# Nanobody mutations against a bacterial chorismate mutase

The target was a bacterial chorismate mutase: MTVRCRGVRGATTCEANTREAILEATRELLEEMIAANGLTSDEIAGAFFTTTPDLNAEYPAVAARALGWSDTALLCGHEMAVPGGLAQCIRVLVLWNTTRNANELRHIYIRGARNLRPDLNR

Starting nanobody, numbered sequentially rather than by an antibody scheme: QLQLVESGGGLVQAGGSMRLSCAASGSISKDIMGWHRQAPGKQRELVAAIKGGKTYYDDSVKGRFTISRDNTKNTVYLQMNSLKVEDTAVYYCARTEIDDFHERLYWGQGTQVTVSS

Predicted structure:
Amino acid sequence: MTVRCRGVRGATTCEANTREAILEATRELLEEMIAANGLTSDEIAGAFFTTTPDLNAEYPAVAARALGWSDTALLCGHEMAVPGGLAQCIRVLVLWNTTRNANELRHIYIRGARNLRPDLNR
Amino acid sequence: QLQLVESGGGLVQAGGSMRLSCAASGSISKDIMGWHRQAPGKQRELVAAIKGGKTYYDDSVKGRFTISRDNTKNTVYLQMNSLKVEDTAVYYCARTEIDDFHERLYWGQGTQVTVSS
């Protein structure tokens, strides 16, 4: 089997623009992504986090460091403020070195972000 | 900007039937369309969704509700049968525009459904 770099997507919402709420929502999302896919930090090439502009009290990537992603390249930004987007939203793209096919990846949408992908199993 | 307009709500006796409609101002053929509901004091929850020919239902409505759409009329339907008092809620049409890189979510204004015992 050949190892290839695959993208795993995740999204959640956060109830308040506070450090504690952002980190808890991000921790929950990352743990769900880990459980569903079997992610280990040494296999992750990098992760990109975005928040909507209404969430700026803390970098969500801090939650990834707290989970032990100590050597993983992490980048945070705001998603583009295109009208009609889901508010108070945290998203992540994990670049994962895996032998799985793209259709075997479990993309995780939780909390209010479930409304973005009602077609995905929960 | 795409608009979603729900209709068909109202008062119905328990055990009865009702059909909701959601008219979109533009094409919905490539989108995920859905119905959500919000009862007083509760969070909005998914009821049903349709993507292409595939449908998805919350366990509480399986076998009783049917989602369908007519792409030529840009309209989504929710047929609700065997209605229960606990189905009382405001029902919202939802559209997820799936693109290569970002999902966009649109909501209608909602239509009240009241199921009396």
């Amino acid at each position: 089997m050949t190892v290839r770099c695959r993208g795993v997507r995740g999204a959640t919402t956060c109830e308040a623009n506070t450090r504690e709420a952002i980190l808890e929502a991000t921790r929950e999302l990352l743990e769900e992504m880990i459980a569903a896919n079997g992610l280990t930090s040494d296999e992750i090439a990098g992760a990109f986090f975005t928040t909507t502009p209404d969430l700026n009290a803390e970098y969500p990537a801090v939650a990834a460091r707290a989970l032990g992603w100590s050597d993983t390249a992490l980048l945070c930004g705001h998603e583009m403020a295109v009208p009609g987007g889901l508010a108070q939203c945290i998203r992540v793209l994990v670049l994962w070195n895996t032998t799985r096919n793209a259709n075997e990846l479990r993309h995780i949408y939780i909390r209010g972000a479930r409304n973005l992908r009602p077609d995905l199993n929960r | 900007q795409l608009q979603l307009v729900e209709s068909g709500g109202g008062l119905v006796q328990a055990g009865g039937s009702m059909r909701l409609s959601c008219a979109a101002s533009g094409s919905i053929s490539k989108d995920i369309m859905g119905w959500h509901r919000q009862a007083p004091g509760k969070q909005r929850e998914l009821v049903a969704a349709i993507k292409g020919g595939k449908t998805y239902y919350d366990d509480s409505v399986k076998g009783r509700f049917t989602i369908s759409r007519d792409n030529t009329k840009n309209t989504v339907y929710l047929q609700m049968n065997s209605l229960k008092v606990e189905d009382t809620a405001v029902y919202y049409c939802a559209r997820t525009e799936i693109d290569d890189f970002h999902e966009r979510l649109y909501w209608g204004q909602g239509t009240q459904v009241t199921v009396s015992s």

All structures and effects described here were computed predictions, and none was confirmed by experiment.

## 1. Ile98 and His102 retained; Ile32 and Thr96 mutated

The first mutant put glutamine in place of Ile32 in CDR1 and valine in place of Thr96 in CDR3. Ile32 had rested against target Pro118 and Asp119, and Thr96 had hydrogen-bonded to the backbone of target Leu116. Predicted binding was far weaker, so the starting nanobody remained the current lead. The mutant could not be placed reliably on the target, leaving no contacts to explain the loss.

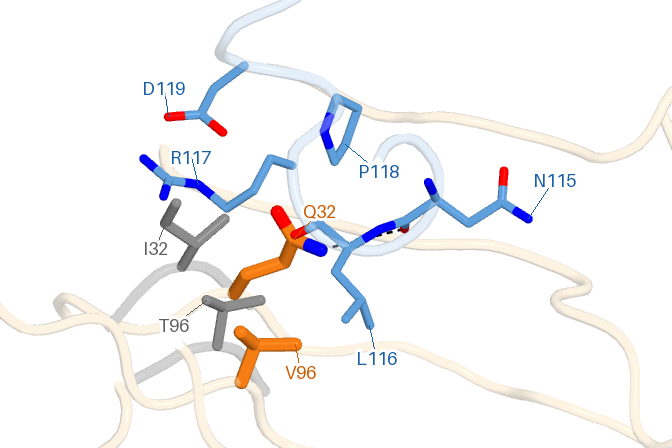
Glutamine in place of Ile32 and valine in place of Thr96 near target Leu116 and Pro118, with old side chains gray, new ones orange and target residues blue. Dashes in these pictures mark polar contacts in a single prediction; the text follows the consensus of the predictions, so the two can differ.

## 2. Ile98 and His102

CDR3 received leucine in place of Ile98, which had grazed target Arg117, and asparagine in place of His102, which had hydrogen-bonded to target Glu79 and Arg91. Computed binding went up, and this mutant became the current lead. Leu98 settled against Arg117, Asn102 touched Arg91 without the histidine's hydrogen bonds, and the backbone of binder Phe101 gained a hydrogen bond to target Arg9. The loop may have fitted more closely, though neither mutation was tested alone.

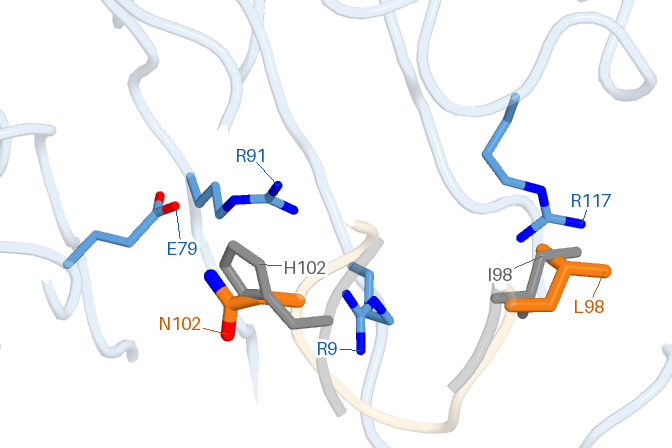
Leucine in place of Ile98 and asparagine in place of His102, with target Arg9, Glu79, Arg91 and Arg117.

## 3. Tyr56 and Arg104

This mutant had phenylalanine in place of Tyr56 in CDR2 and tyrosine in place of Arg104 in CDR3. Tyr56 had lain against target Asp119, while Arg104 had skimmed the target's Val82–Gly84 loop. The predicted effect was negative, and both mutations were dropped. Phe56 contacted target Asp119 and Arg122, and Tyr104 leaned on Val82, so the contacts offered no clear explanation.

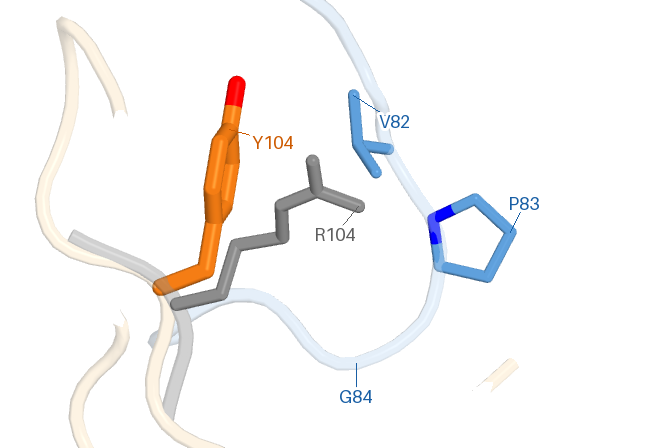
Tyrosine in place of Arg104 beside target Val82, Pro83 and Gly84.

## 4. Thr96, Asn102 and Leu105

CDR3 took tryptophan in place of Thr96, aspartate in place of Asn102 and histidine in place of Leu105. On the target, Thr96 had contacted Leu116, Asn102 had touched Arg91, and Leu105 had met Gly84, Asn115 and Leu116. Computed binding went down sharply, and the current lead was kept. No dependable model of the complex emerged. Crowding by tryptophan or added polarity beside Leu116 might have contributed.

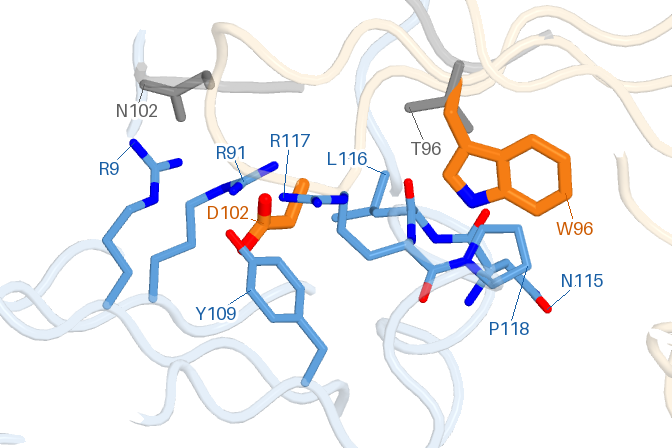
Aspartate in place of Asn102 and tryptophan in place of Thr96, overlaid on the earlier design's pose near target Arg91 and Leu116.

## 5. Thr55, Asp100 and Phe101

The mutations were glycine in place of Thr55 in CDR2, with glycine in place of Asp100 and proline in place of Phe101 in CDR3. Thr55 had made no lasting contact, whereas the backbones of the other two had hydrogen-bonded to target Arg9. Predicted binding was stronger, and all three were carried forward. Pro101 kept its bond to Arg9, and neither glycine consistently touched the target. A flexible glycine beside a rigid proline may have suited the loop's turn.

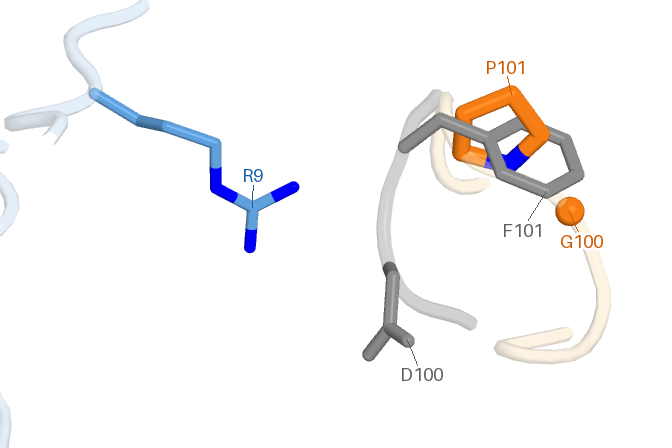
Glycine in place of Asp100 and proline in place of Phe101 beside target Arg9.

## 6. Leu98 and Arg104

Here CDR3 carried tryptophan in place of Leu98, which had rested on target Arg117, and methionine in place of Arg104, which had rested on target Gly84. The pair was predicted to impair binding and was set aside. Trp98 still met Arg117, and Met104 lay against target Val82. Binder Thr96 and Asn102 lost their hydrogen bonds to target Leu116 and Glu79, respectively, suggesting a wider shift in the loop.

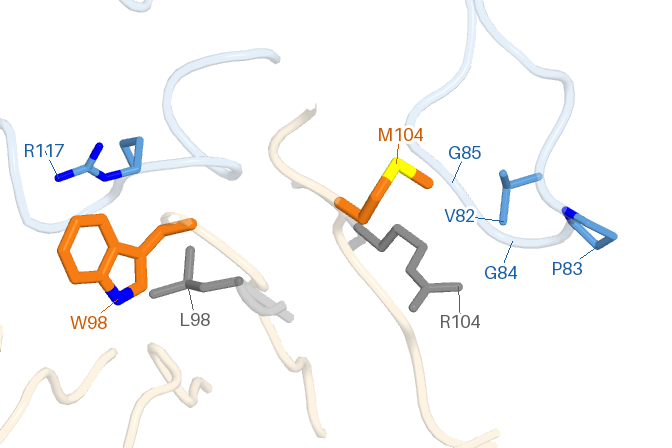
Tryptophan in place of Leu98 and methionine in place of Arg104, with target Val82, Gly84 and Arg117.

## 7. Asn102

The only mutation was tryptophan in place of Asn102, a CDR3 residue that now hydrogen-bonded to target Glu79 and touched target Arg91. Predicted binding was weaker, so asparagine stayed. Trp102 contacted only Arg91, and binder Arg104 and Leu105 lost their hold on target Gly84. The large ring probably fitted this polar site poorly and displaced its neighbours.

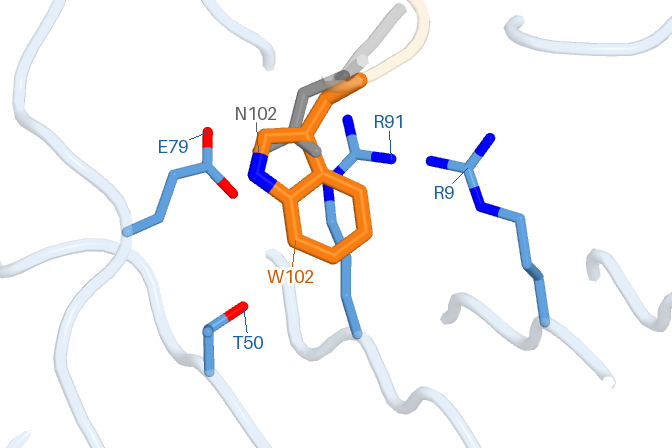
Tryptophan in place of Asn102 among target Arg9, Thr50, Glu79 and Arg91.

## 8. Tyr56 and Leu105

This mutant combined lysine in place of Tyr56 with tyrosine in place of Leu105. Tyr56 had contacted target Asp119 and Arg122, while Leu105 had touched target Asn115 and shared a backbone hydrogen bond with target Gly84. Computed binding went down, and neither mutation was kept. Lys56 hydrogen-bonded to the Asp119 backbone without forming a salt bridge, and Tyr105 additionally reached target Leu116. Lost packing against target Arg122, Glu79 and Gly84 may have outweighed those gains.

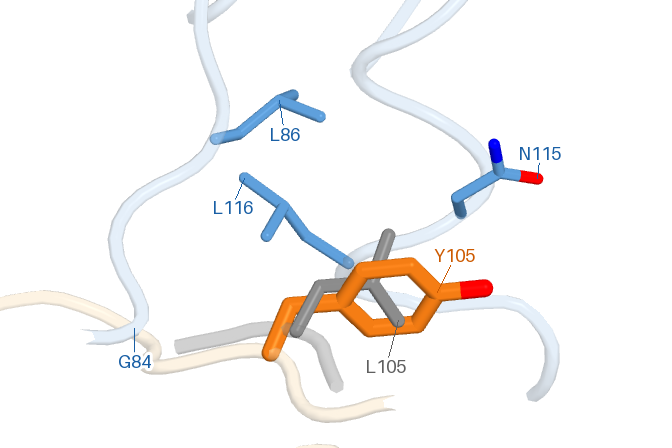
Tyrosine in place of Leu105 near target Gly84, Asn115 and Leu116.

## 9. Leu98 and Arg104

Tryptophan in place of Leu98 was now paired with glycine in place of Arg104. The old residues had lain against target Arg117 and Gly84, respectively. The predicted effect was strongly negative, and the current lead stood. Trp98 stayed on Arg117, Gly104 only brushed target Leu116, and the same hydrogen bonds disappeared as in mutant 6. That mutant differed only in having methionine at 104, so a long side chain there probably helped to support the loop.

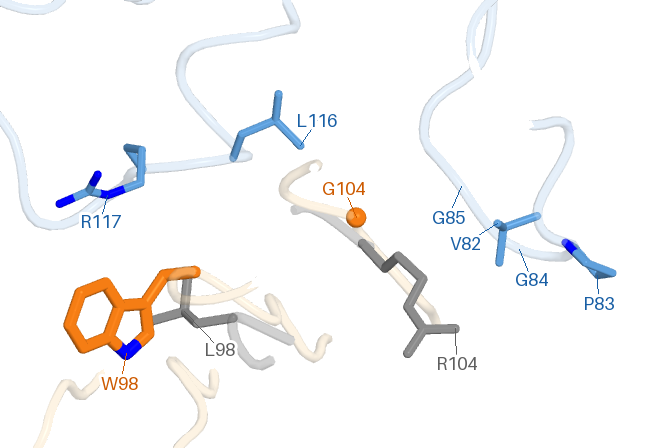
Tryptophan in place of Leu98 and glycine in place of Arg104, with target Gly84, Leu116 and Arg117.

## 10. Glu103

CDR3 received valine in place of Glu103. On the target, the glutamate had formed salt bridges with Arg9, Arg91 and Arg117 and a hydrogen bond with Tyr109. The mutation was predicted to be very harmful and was discarded. Valine preserved the packing against target Tyr109, Leu116 and Arg117 but none of those side-chain bonds, and binder Asn102 parted from target Glu79. The arginine cluster most likely needed a negatively charged partner.

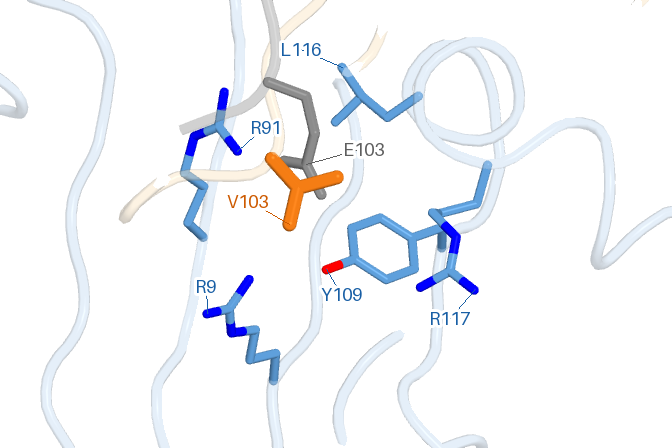
Valine in place of Glu103 among target Arg9, Arg91, Tyr109 and Arg117.

## 11. Ser29

This mutant had alanine in place of Ser29, a CDR1 residue with no persistent target contact. The mutation was predicted to be harmless but brought no gain, so serine stayed. Alanine also sat clear of the target, which probably explained why removing the hydroxyl mattered so little.

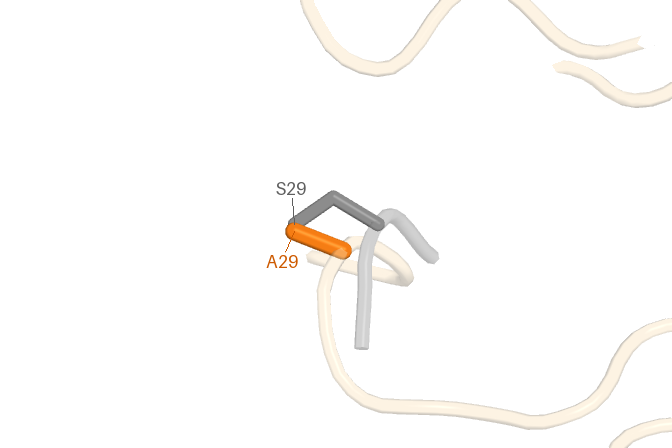
Alanine in place of Ser29, with no target residue near enough to draw.

## 12. Asn102 and Leu105

The mutations were arginine in place of Asn102, which had engaged target Glu79 and Arg91, and valine in place of Leu105, which had engaged target Gly84 and Asn115. Predicted binding was much weaker, and both were rejected. Arg102 formed a salt bridge with Glu79 and a hydrogen bond with target Thr50, but brought its positive charge close to Arg91. Val105 scarcely reached the target, and binder Thr96 and Pro101 lost their contacts. Charge repulsion, the shorter side chain at 105 or both may have unseated CDR3.

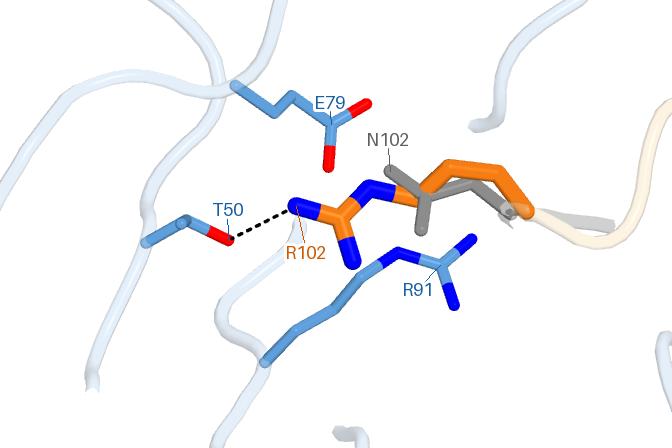
Arginine in place of Asn102 beside target Thr50, Glu79 and Arg91.

## 13. Ile32 and Tyr56

This mutant put phenylalanine in place of both Ile32 and Tyr56. Ile32 had touched target Pro118 and Asp119, and Tyr56 had touched target Asp119 and Arg122. Computed binding went down steeply, leaving the current lead unchanged. Phe32 kept the isoleucine's partners and Phe56 kept only Asp119, while binder Lys51 lost its salt bridge to that aspartate. A bulkier residue at 32 may have disturbed this pairing, although its effect was not isolated.

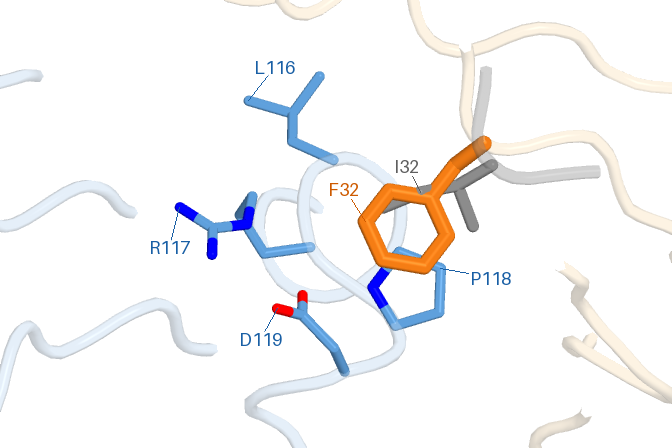
Phenylalanine in place of Ile32 near target Pro118 and Asp119.

## 14. Asp99

CDR3 took serine in place of Asp99, which had made no regular contact with the target. The mutation was predicted to improve binding and entered the current lead. Serine made no regular contact either, so direct interactions did not explain the gain. An effect on the loop's preferred shape was one possibility.

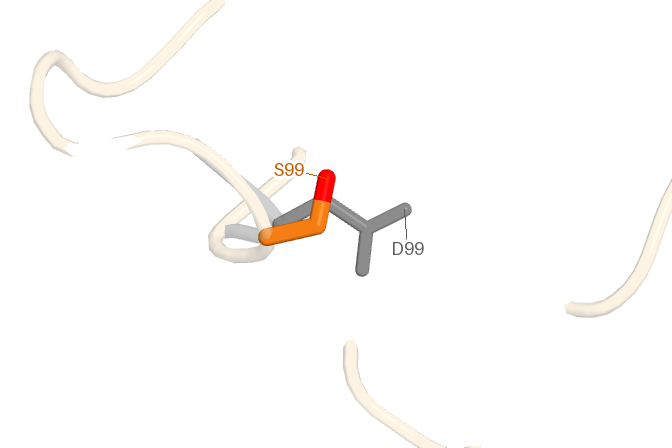
Serine in place of Asp99, with no target residue close enough to show.

## 15. Thr96 and Leu105

Alanine in place of Thr96 was combined with tyrosine in place of Leu105. Thr96 had rested on target Leu116 and bonded to its backbone, while Leu105 had contacted target Gly84 and Asn115. The pair was predicted to impair binding severely and was dropped. Ala96 hardly reached Leu116. Tyr105 lay against Leu116 and hydrogen-bonded to the Asn115 backbone, but binder Asn102 lost target Glu79. Alanine may have been too small to fill its site, and tyrosine may have shifted the loop.

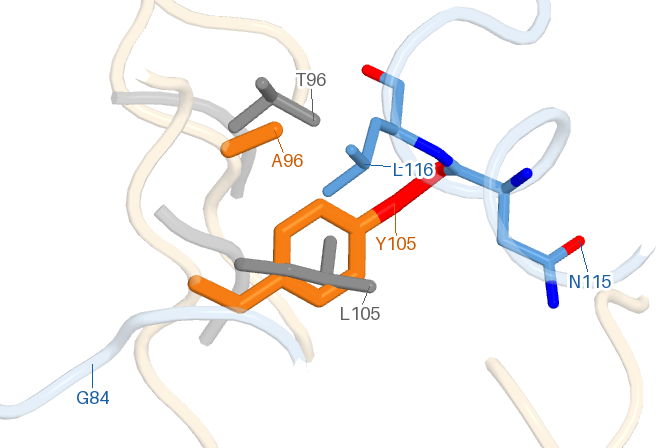
Alanine in place of Thr96 and tyrosine in place of Leu105, with target Gly84, Asn115 and Leu116.

## 16. Lys51, Pro101 and Arg104

This mutant carried tyrosine in place of Lys51 in CDR2, glutamine in place of Pro101 and asparagine in place of Arg104. On the target, Lys51 had formed a salt bridge with Asp119 despite lying near Arg117, Pro101 had bonded to Arg9, and Arg104 had touched Val82 and Gly84. Predicted binding was far weaker, and none was kept. Gln101 retained the backbone bond, but Tyr51 met Asp119 without a charge and Asn104 only skimmed the surface. Binder Asn102 and Leu105 also lost hydrogen bonds, so several losses probably added up.

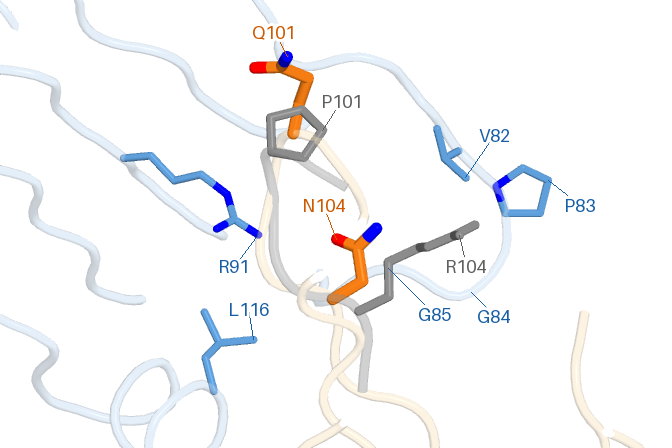
Glutamine in place of Pro101 and asparagine in place of Arg104, with target Val82, Gly84 and Arg91.

## 17. Thr96 and Glu97

CDR3 received valine in place of Thr96 and aspartate in place of Glu97. Thr96 had touched and hydrogen-bonded to target Leu116, whereas Glu97 had no stable target partner. The predicted effect was positive, and the mutant became the current lead. Val96 stayed against Leu116 without the hydrogen bond, Asp97 stayed off the interface, and binder Glu103 lost its salt bridge to target Arg9. Valine, similar in shape to threonine but nonpolar, may have suited the leucine better, though Asp97 could also have contributed.

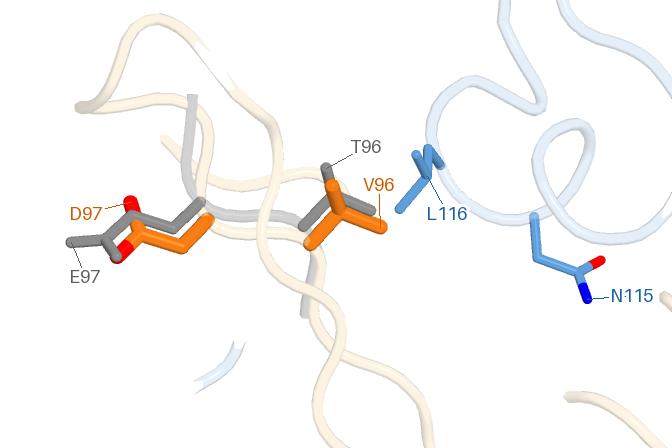
Valine in place of Thr96 and aspartate in place of Glu97 near target Asn115 and Leu116.

## 18. Ile32

Glutamine in place of Ile32 was tried alone, at a point when the isoleucine rested on target Pro118. Computed binding went down greatly, and isoleucine stayed. Gln32 still touched Pro118 and added a hydrogen bond to the backbone of target Leu116, but the proline ring apparently favored a compact, nonpolar partner. Together with mutant 17, this pointed to glutamine as the likelier cause of the loss in mutant 1.

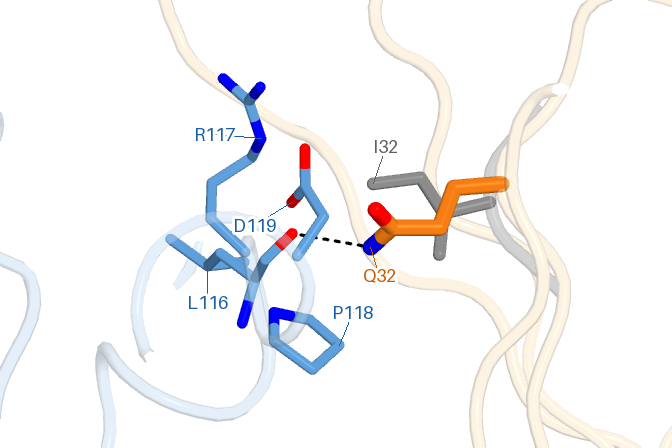
Glutamine in place of Ile32 beside target Leu116 and Pro118.

## 19. Pro101 and Glu103

The mutations were leucine in place of Pro101, whose backbone had bonded to target Arg9, and arginine in place of Glu103, which had paired with target Arg91 and Arg117 and hydrogen-bonded to target Tyr109. They were predicted to be highly harmful and were not adopted. The binder's position was too uncertain to assign contacts. Repulsion between Arg103 and the target's arginines was a plausible cause, consistent with mutant 10, though losing the proline may also have mattered.

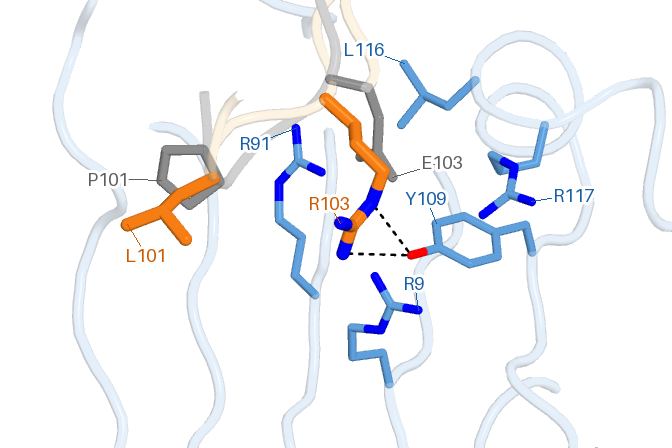
Leucine in place of Pro101 and arginine in place of Glu103, with target Arg9, Arg91 and Arg117.

## Final design and what the predictions favored

Mutant 17 was the best design overall, with a confidently modelled interface and far stronger predicted binding than the starting nanobody. It carried the new residues Gly55, Val96, Asp97, Leu98, Ser99, Gly100, Pro101 and Asn102.

Final sequence: QLQLVESGGGLVQAGGSMRLSCAASGSISKDIMGWHRQAPGKQRELVAAIKGGKGYYDDSVKGRFTISRDNTKNTVYLQMNSLKVEDTAVYYCARVDLSGPNERLYWGQGTQVTVSS

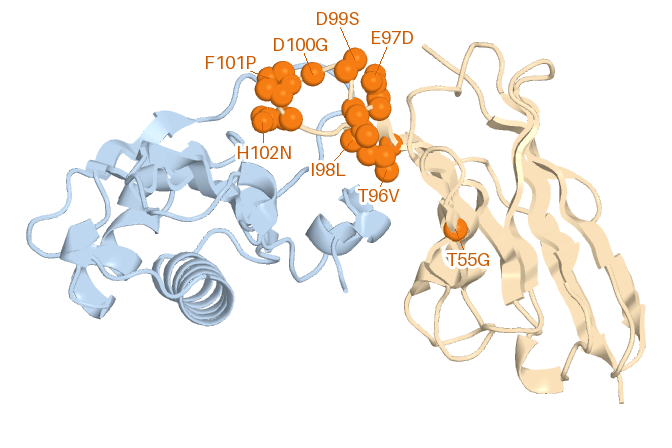
The final complex, with the target pale blue, the binder pale orange and side chains that differ from the start as orange spheres.

The predictions favored an acidic side chain at binder position 103, facing target Arg91, Arg117 and Tyr109. Beside it, a compact, neutral polar residue at 102 suited the mixed charges of target Glu79 and Arg91, while the backbone at 101 held target Arg9.

Target Leu116 and Pro118 appeared to prefer moderately sized aliphatic partners, most clearly binder Ile32 and probably Val96. Binder Leu46 and Ala49 also lay against Pro118, and His36 against target Asn115, but these were never varied. The best design kept Lys51 and Tyr56 on target Asp119, Arg104 on target Gly84 and Leu105 on Asn115. Every replacement of those four came with weaker predicted binding, though always alongside other mutations.

The predictions argued against removing the negative charge at 103, placing glutamine at 32, putting a bulky residue at 102 or reducing 104 to glycine. New hydrogen bonds or salt bridges did not guarantee a gain. The favored designs kept the main contact side chains at 32, 51 and 103 and adjusted CDR3 from 96 to 102, including positions that did not touch the target.